# Reshaping a nanobody against a Bacteroidota sorting domain

Our target was a secretion system C-terminal sorting domain-containing protein from unclassified Bacteroidota: MALSPNPALNVVKVLNAQEVERVVFYDTLGRKLASFTQDFETLEISNLPKGILLVEIGTLQGQTEIFKLLKI

Our starting binder was this nanobody: QVKLEESGGGLVQAGRSLRLSCAASEHLNNSKLIGWFRQAPGKERESVAVIFVDFDIISYADSVKGRFTISRDNAKKTLYLQMNSLKPEDTAVYYCAAKKSLFGEADSWGQGTQVTVSS

Computed backbone of the complex, before any changes:
């Protein structure tokens, strides 16, 4: 799984999202900023703060992976 | 499930320092996020200082930047919070927490240690 583009301006796509159940964006203090459960090809993030965001992707099988995303 | 135990709280005058410790039952690198949180009476629990383990990102709440320092000793499985220039507004129960995933609430919390700062 991967996120594109990075850096991101307004929209992020989850690559290889076949098993993805949810995507959650966090600030650098670990506070939840946004949560998505569908439309993983077009995650709209224009309202999120600029800077480093932590993005956790969870699969239907219970696997998780964390990404660092630069929001511009 | 990791067990966490906080210590080092107490009553201190404003402008003084305290150092909190959090002893963990397993290696700190088994977690994705480790950190210190606090809850004052009538307020929600808030992040104070956190480490995102995989990225070596350390972040502080604006209210404590320049005064508080988070650190760890992996060999001792211990997380620390150095709190300098304490203010009455820092009065709270301080918790350490560990999360194996950022989803949801922390997997483990300590019981908390009270810090009371008198003016």
């Amino acid at each position: 799984m991967a996120l594109s583009p990075n850096p991101a301006l307004n929209v992020v796509k989850v690559l290889n999202a076949q098993e993805v159940e949810r995507v959650v964006f966090y600030d650098t203090l670990g506070r939840k900023l946004a949560s998505f459960t569908q439309d993983f090809e077009t995650l709209e993030i224009s309202n999120l703060p600029k800077g480093i965001l932590l993005v956790e992707i969870g699969t239907l099988q219970g696997q998780t992976e964390i990404f660092k995303l630069l929001k511009i | 499930q990791v067990k966490l135990e906080e210590s080092g709280g107490g009553l201190v005058q404003a402008g003084r320092s305290l150092r909190l410790s959090c002893a963990a039952s397993e290696h700190l690198n088994n977690s994705k996020l480790i950190g210190w949180f606090r809850q004052a009476p009538g307020k929600e629990r808030e992040s104070v200082a956190v480490i995102f383990v995989d990225f070596d990102i350390i972040s502080y709440a604006d209210s404590v930047k320049g005064r508080f320092t988070i650190s760890r000793d992996n060999a001792k499985k211990t997380l620390y919070l150095q709190m300098n220039s304490l203010k009455p507004e820092d009065t709270a129960v301080y918790y350490c927490a560990a999360k194996k995933s950022l989803f949801g609430e922390a997997d483990s919390w300590g019981q908390g240690t009270q810090v009371t700062v008198s003016s």

The site was a face of strands carrying the target's Val24, Tyr26, Leu54, Glu56 and Ile66, beside a loop running from Asp27 to Gly30. Every structure and outcome you will meet was computed, and none was measured.

Numbering runs sequentially along each chain, without an antibody scheme. Changed residues are always the binder's, and their partners the target's. Each step began from the best design so far, the parent sequence.

## CDR2 and the tip of CDR3

We began with V50D+F52M+F103Y. Val50 had rested on the target's Leu29, Phe52 on Thr28 and Leu54, and Phe103 across the strands around Val24 and Glu56. Predicted affinity stood far below that of the parent sequence, and no reliable complex emerged. A charge beside Leu29 may have been costly, but the changes could not be separated.

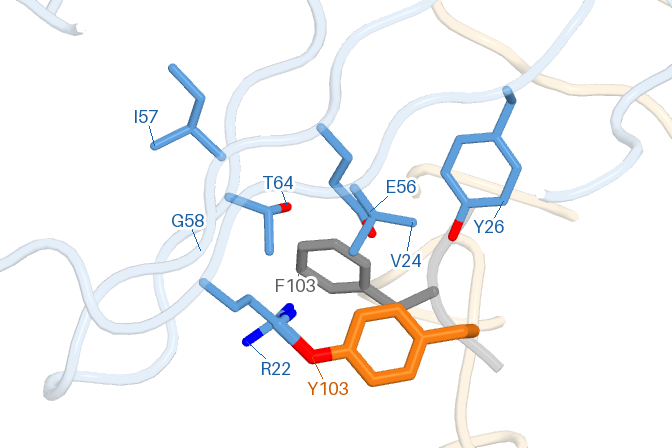
F103Y near the target's Val24 and Glu56, with the old side chain gray, the new one orange and target residues blue. Dashes in these pictures mark polar contacts in a single prediction; only those that persist from model to model count as bonds in the text.

F52W+S59M+F103R replaced the same aromatic residues, along with Ser59, which had hydrogen-bonded to the target's Thr28. If these changes were made, binding would probably be severely compromised. Again the binder could not be placed with confidence. Arginine might have been unwelcome near the target's Arg22, though that was only a guess.

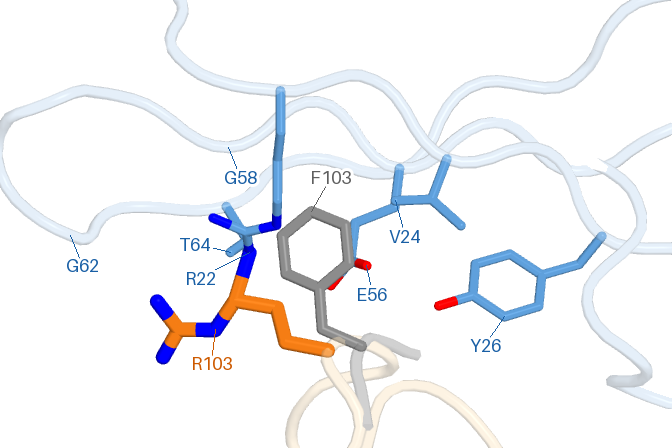
F103R beside the target's Arg22, Val24 and Glu56.

G104R put a side chain on a CDR3 glycine that had no lasting partner. With it, the binder was predicted to grip the target better. Arg104 formed a salt bridge with Glu21, hydrogen-bonded to the backbone of the target's Thr59 and lay against Gly62 and Thr64. Its length and charge apparently reached unused surface, and this became the parent sequence.

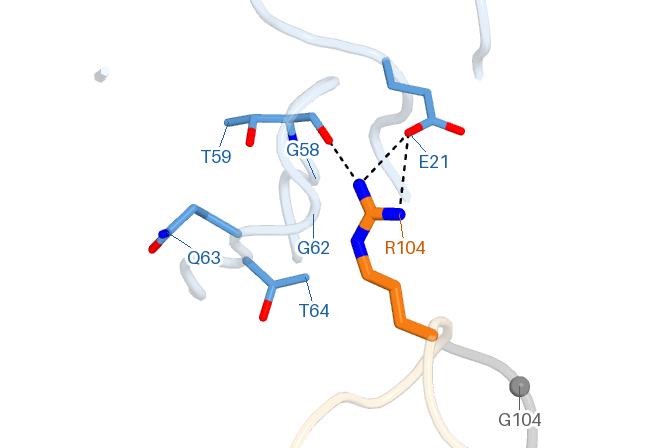
G104R near the target's Glu21, Thr59 and Thr64, with the old binder laid onto the new pose.

S101D replaced a serine that had hydrogen-bonded to the target's Glu56. The change seemed to hurt predicted binding. Asp101 bonded to Thr64 instead, but sat close to the negative Glu56, and the binder's Phe103 lost part of its packing. Repulsion between the acids was the likely cause, and the serine stayed.

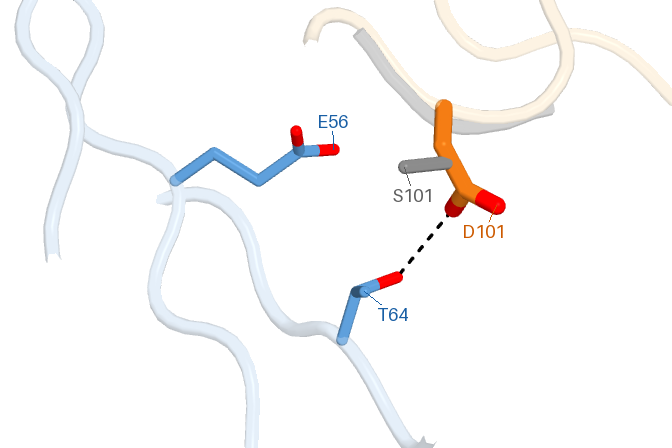
S101D with the target's Glu56 and Thr64.

Next came D54F+F55D+S59I+F103W. Asp54 had grazed the target's Ile66, Phe55 had covered Leu54 and Ile66 through Lys68, Ser59 had held Thr28, and Phe103 had lain over Val24 and Glu56. Modelled binding was greatly impaired, with no trustworthy pose. Putting an acid on the largely nonpolar patch under Phe55 was one plausible culprit.

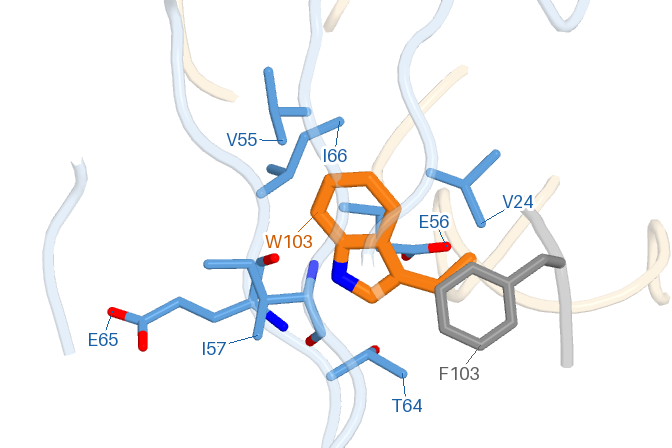
F103W near the target's Val24, Glu56 and Thr64, with the variant laid onto the earlier design's pose.

## Around the target's loop and Ile66

L33W enlarged a CDR1 leucine that had only brushed the target's Gly30. The variant was expected to fall far short of the parent sequence. Yet Trp33 touched Tyr26, Gly30, Leu54 and Ile66, so the contacts did not explain the loss. Perhaps the bulky ring crowded the neighbouring binding loops.

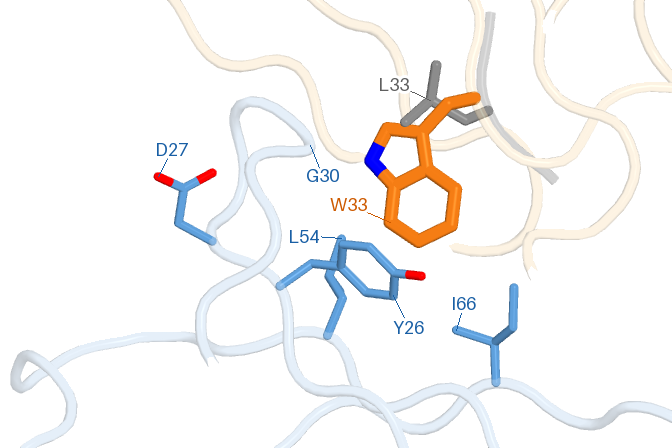
L33W among the target's Tyr26, Gly30, Leu54 and Ile66.

In V50I+F55Y+I57L+S101T, the old residues had met the target's Leu29, the Leu54 to Lys68 patch, Thr28 and Lys68, and Glu56, respectively. Predicted affinity fell far below that of the parent sequence. Tyr55 gained hydrogen bonds to the target's backbone, but Leu57 made only glancing contact and the binder's Arg104 lost its salt bridge. Conservative changes had seemingly added up to a poorer fit.

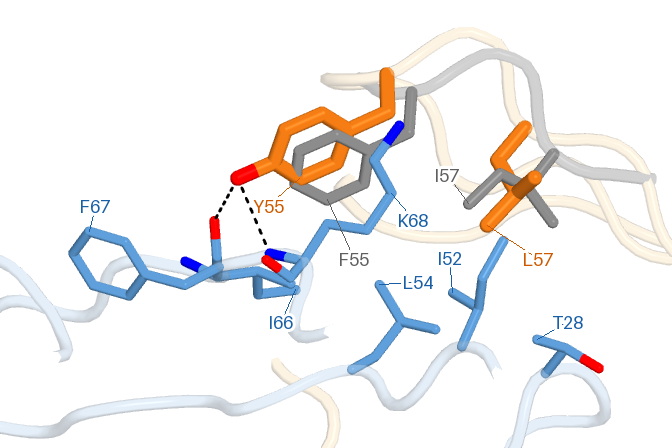
F55Y+I57L with the target's Thr28, Leu54, Ile66 and Lys68.

D54Q removed the charge from an aspartate at the fringe of the target's Ile66. Were it made, binding would probably be about the same. Gln54 also just skimmed Ile66, suggesting that this position bore little load, and the change was not kept.

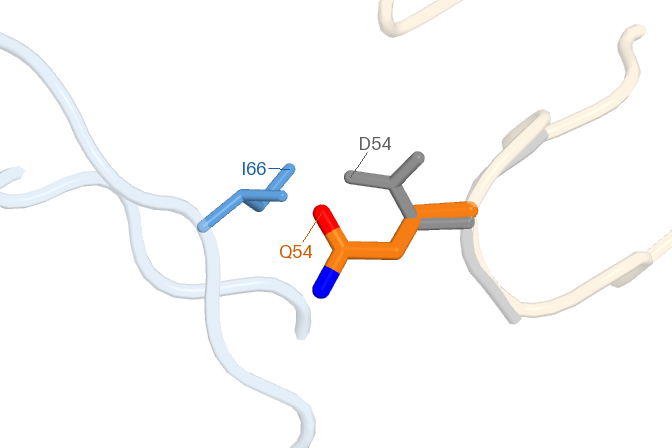
D54Q beside the target's Ile66.

S59A removed the hydroxyl from a serine that had bonded to the target's Thr28 and touched Leu29. The modelled grip was essentially unchanged. Ala59 still nestled against both residues without the hydrogen bonds, which were therefore probably worth little, perhaps because water could replace them. The parent sequence stood.

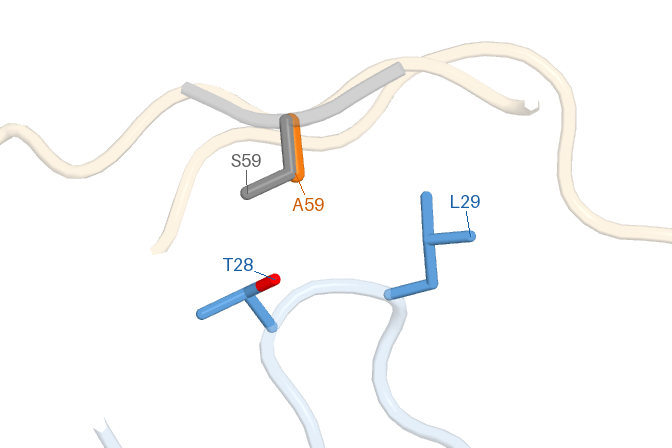
S59A with the target's Thr28 and Leu29.

## Across both faces of the paratope

Then came F52I+S101V+L102M+R104L. Phe52 had spanned the target's Thr28, Leu54 and Ile66; Ser101 had bonded to Glu56; Leu102 had leaned on Tyr26, Glu56 and Ile66; and Arg104 had paired with Glu21. Together the changes seemed to hurt predicted binding. Ile52 reached only Leu54, Val101 could not bond to Glu56, Met102 lost Ile66, and Leu104 found no stable partner. Extra hydrophobicity apparently could not replace reach and polar pairing.

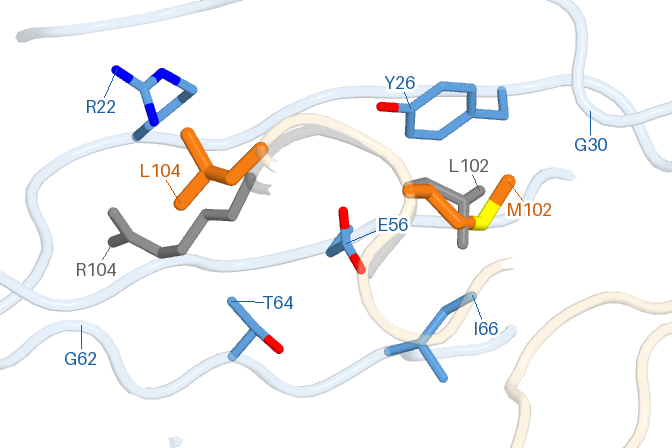
L102M+R104L near the target's Tyr26, Glu56 and Thr64.

L33G+I57Y+S101T altered the leucine near the target's Gly30, the isoleucine against Thr28 and Lys68, and the serine at Glu56. The prediction was for sharply impaired binding. With no dependable pose, there were no new contacts to read, though glycine may have loosened CDR1.

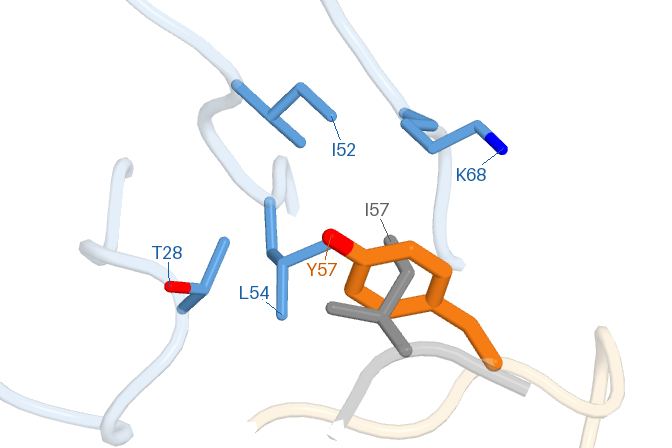
I57Y near the target's Thr28, Ile52, Leu54 and Lys68.

In F52W+D54Q+A106E, Phe52 had lain on the target's Thr28, Leu54 and Ile66, Asp54 had grazed Ile66, and Ala106 had no regular partner. The variant was expected to surpass the parent sequence, and it took over that role. Trp52 extended its packing to Tyr26 and Gly30 and hydrogen-bonded to the Thr28 backbone. Gln54 bonded to the Ile66 backbone, while Glu106 stayed free. Since D54Q alone had been neutral, the larger ring with its hydrogen-bond donor was the likeliest contributor, although it was never tested alone.

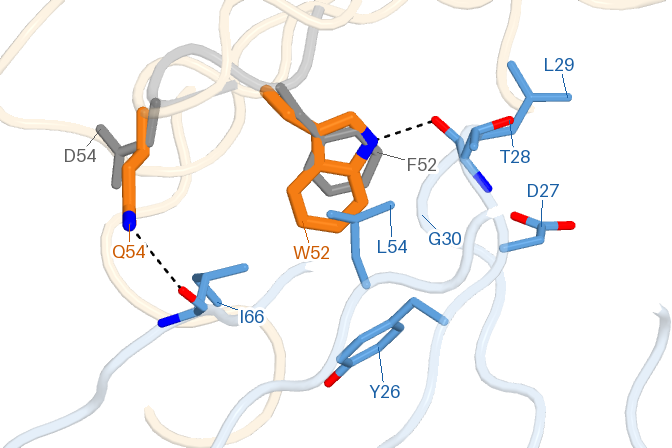
F52W+D54Q with the target's Tyr26, Thr28, Gly30, Leu54 and Ile66.

## CDR3 along the strands

S59N+S101M+R104Y replaced residues that had engaged the target's Thr28, Glu56 and Glu21, respectively. Computed affinity stood below that of the parent sequence. Asn59 preserved its bond, but Met101 merely touched Thr64, and Tyr104 offered Glu21 a neutral hydrogen bond in place of a salt bridge. Weaker pairing with these acids probably mattered.

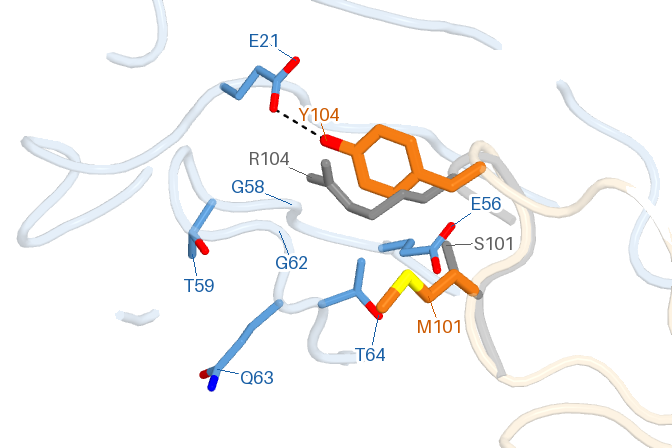
R104Y+S101M near the target's Glu21, Glu56 and Thr64.

For Q54R+S101A+L102F, Gln54 had bonded to the target's Ile66 backbone, Ser101 to Glu56, and Leu102 had rested on Tyr26 with its backbone bonded to Glu56. These changes would probably compromise binding. Arg54 and Phe102 kept the old interactions, whereas Ala101 hardly reached Glu56 and the binder's Arg104 left Thr64. The missing hydroxyl was a reasonable suspect.

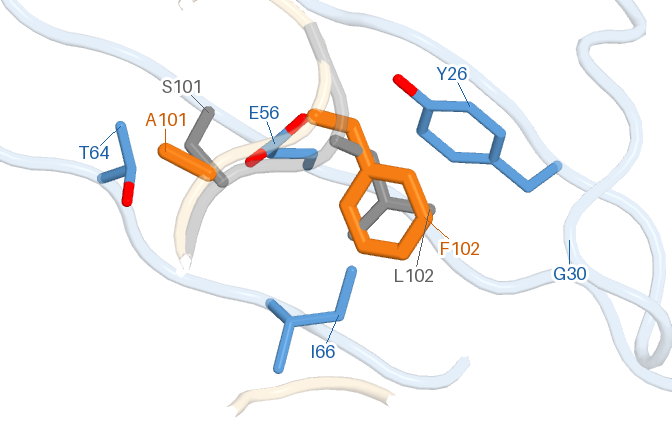
L102F+S101A with the target's Tyr26, Glu56 and Thr64.

N29D+K100R+F103L+E105N came next. Asn29 and Glu105 had no persistent partners, Lys100 had brushed the target's Thr64, and Phe103 had covered Arg22, Val24, Glu56 and Gly58. This binder was predicted to grip better, and it became the parent sequence. Leu103 gave up Arg22 but added the target's Ile57 and Thr64, plus a backbone bond to Tyr26. The other new residues made little or no contact, while the binder's Lys32 gained Thr64 and Glu65. Leucine may have seated the loop more snugly, but the credit belonged to the set.

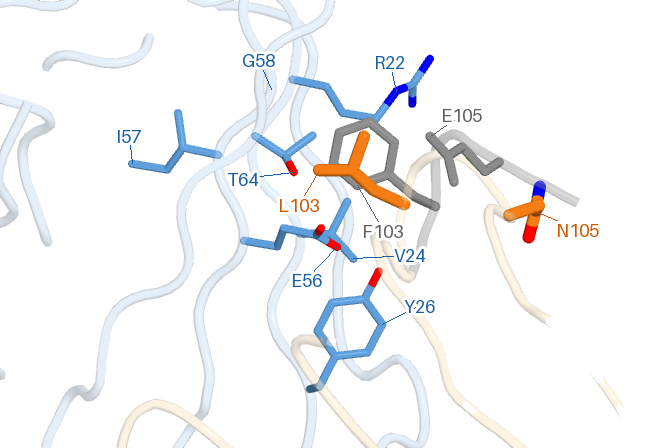
F103L+E105N near the target's Val24, Tyr26, Glu56 and Thr64.

## The loop around Leu29 and the pocket at Glu56

L33S+V50G+S101D changed the leucine skirting the target's Leu29 and Gly30, the valine against Leu29, and the serine bonded to Glu56. The combination seemed to hurt modelled binding badly. Ser33 lost contact, Gly50 scarcely met Leu29, and the binder's Leu102 lost its backbone bond to Glu56. Asp101 again faced that acid, so repulsion probably compounded the lost packing.

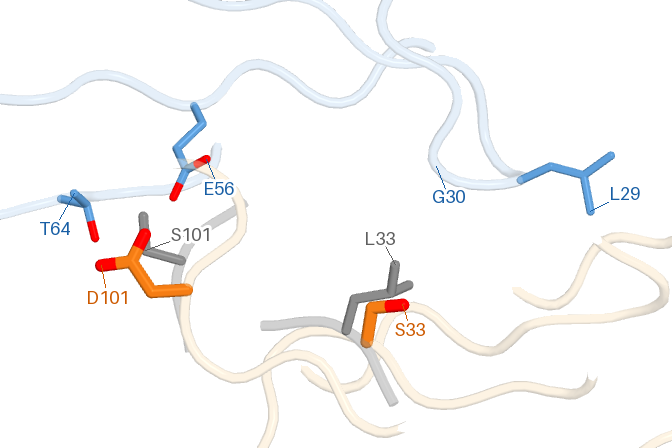
S101D+L33S with the target's Leu29, Gly30, Glu56 and Thr64.

V50K lengthened and charged the side chain resting on the target's Leu29. Predicted binding was impaired. Lys50 kept the packing and bonded to the Leu29 backbone, but the binder's framework Ser47 lost those very interactions. Lysine appeared simply to displace a neighbour, while bringing charge to a nonpolar spot.

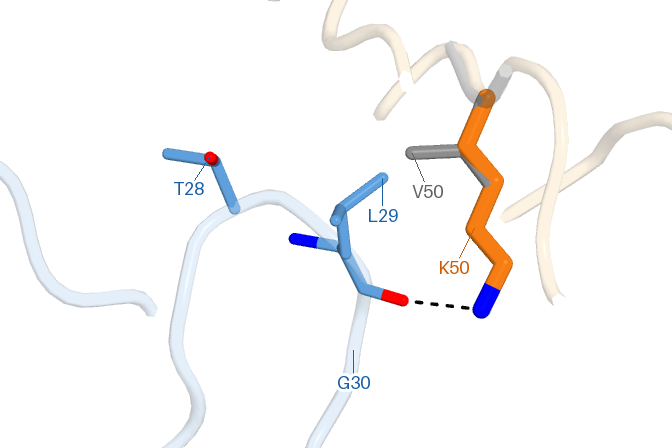
V50K beside the target's Thr28, Leu29 and Gly30.

S59R replaced the serine hydrogen-bonded to the target's Thr28. The variant was expected roughly to equal the parent sequence, and was not adopted. Arg59 lay against Thr28 without the bond, and the binder's Trp52 lost Tyr26. Tolerance of both alanine and arginine suggested an exposed, undemanding position.

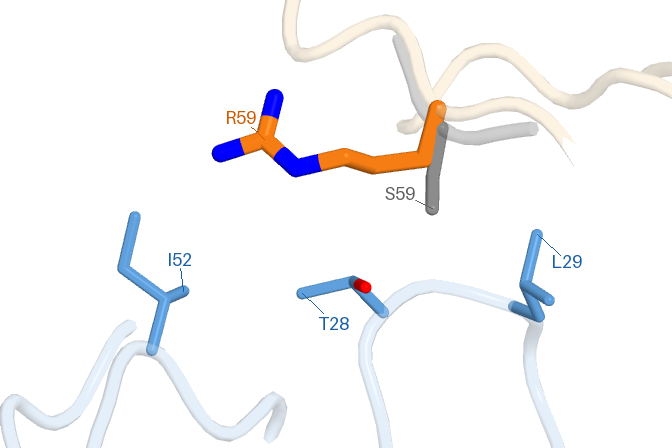
S59R near the target's Thr28, Leu29 and Ile52.

In K32E+S101T+L102P+L103F, Lys32 had lain along the target's Glu56 and Thr64 through Ile66, Ser101 had bonded to Glu56, and both leucines had held the strands through packing and backbone bonds. Predicted affinity stood far below that of the parent sequence. Glu32 brought negative charge near Glu56, and Thr101 lost its bond there, as did Pro102, which lacks a backbone NH. Phe103 kept similar contacts, so disruption around Glu56 was the likelier explanation.

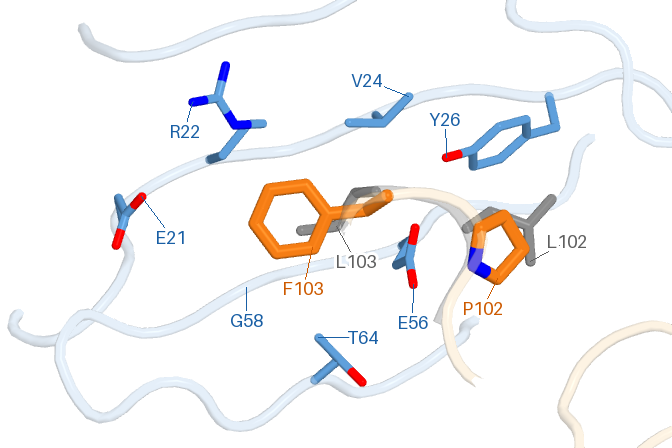
L103F+L102P with the target's Arg22, Val24, Tyr26 and Glu56.

## What the target asked of a binder

The best design carried G104R, then F52W+D54Q+A106E, then N29D+K100R+F103L+E105N, and was predicted to bind far better than the start, with a confidently modelled interface: QVKLEESGGGLVQAGRSLRLSCAASEHLDNSKLIGWFRQAPGKERESVAVIWVQFDIISYADSVKGRFTISRDNAKKTLYLQMNSLKPEDTAVYYCAAKRSLLRNEDSWGQGTQVTVSS

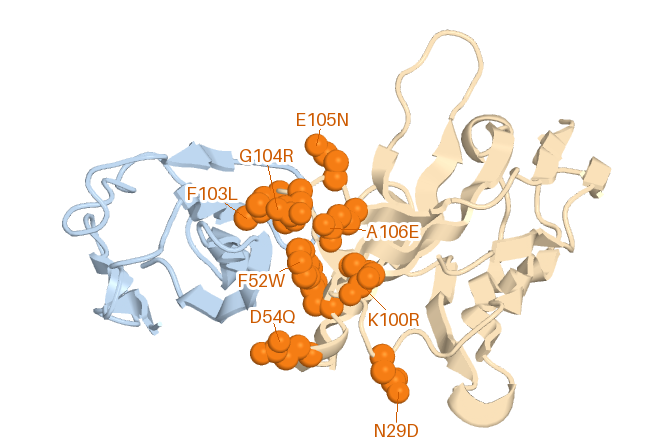
The final complex, with the target pale blue, the binder pale orange and side chains that differ from the start as orange spheres.

The predictions favored nonpolar cover from CDR2: Val50 on the target's Leu29, a large aromatic such as Trp52 between Tyr26, Thr28 and Leu54, and Phe55 over Ile66 through Lys68. In CDR3 they favored leucines at 102 and 103, with backbones free to bond to the target's strands, and a small hydroxyl, Ser101, facing Glu56. Arginine at 104 helped on its own, although in the best design it lay on Gly62 and Thr64 without its earlier salt bridge. The binder's positions 54 and 59 appeared forgiving.

The predictions disfavored tryptophan at the binder's position 33, lysine at 50 and acid at 101. On evidence from combined changes only, they also argued against acid at 32 and proline at 102, both next to the target's Glu56.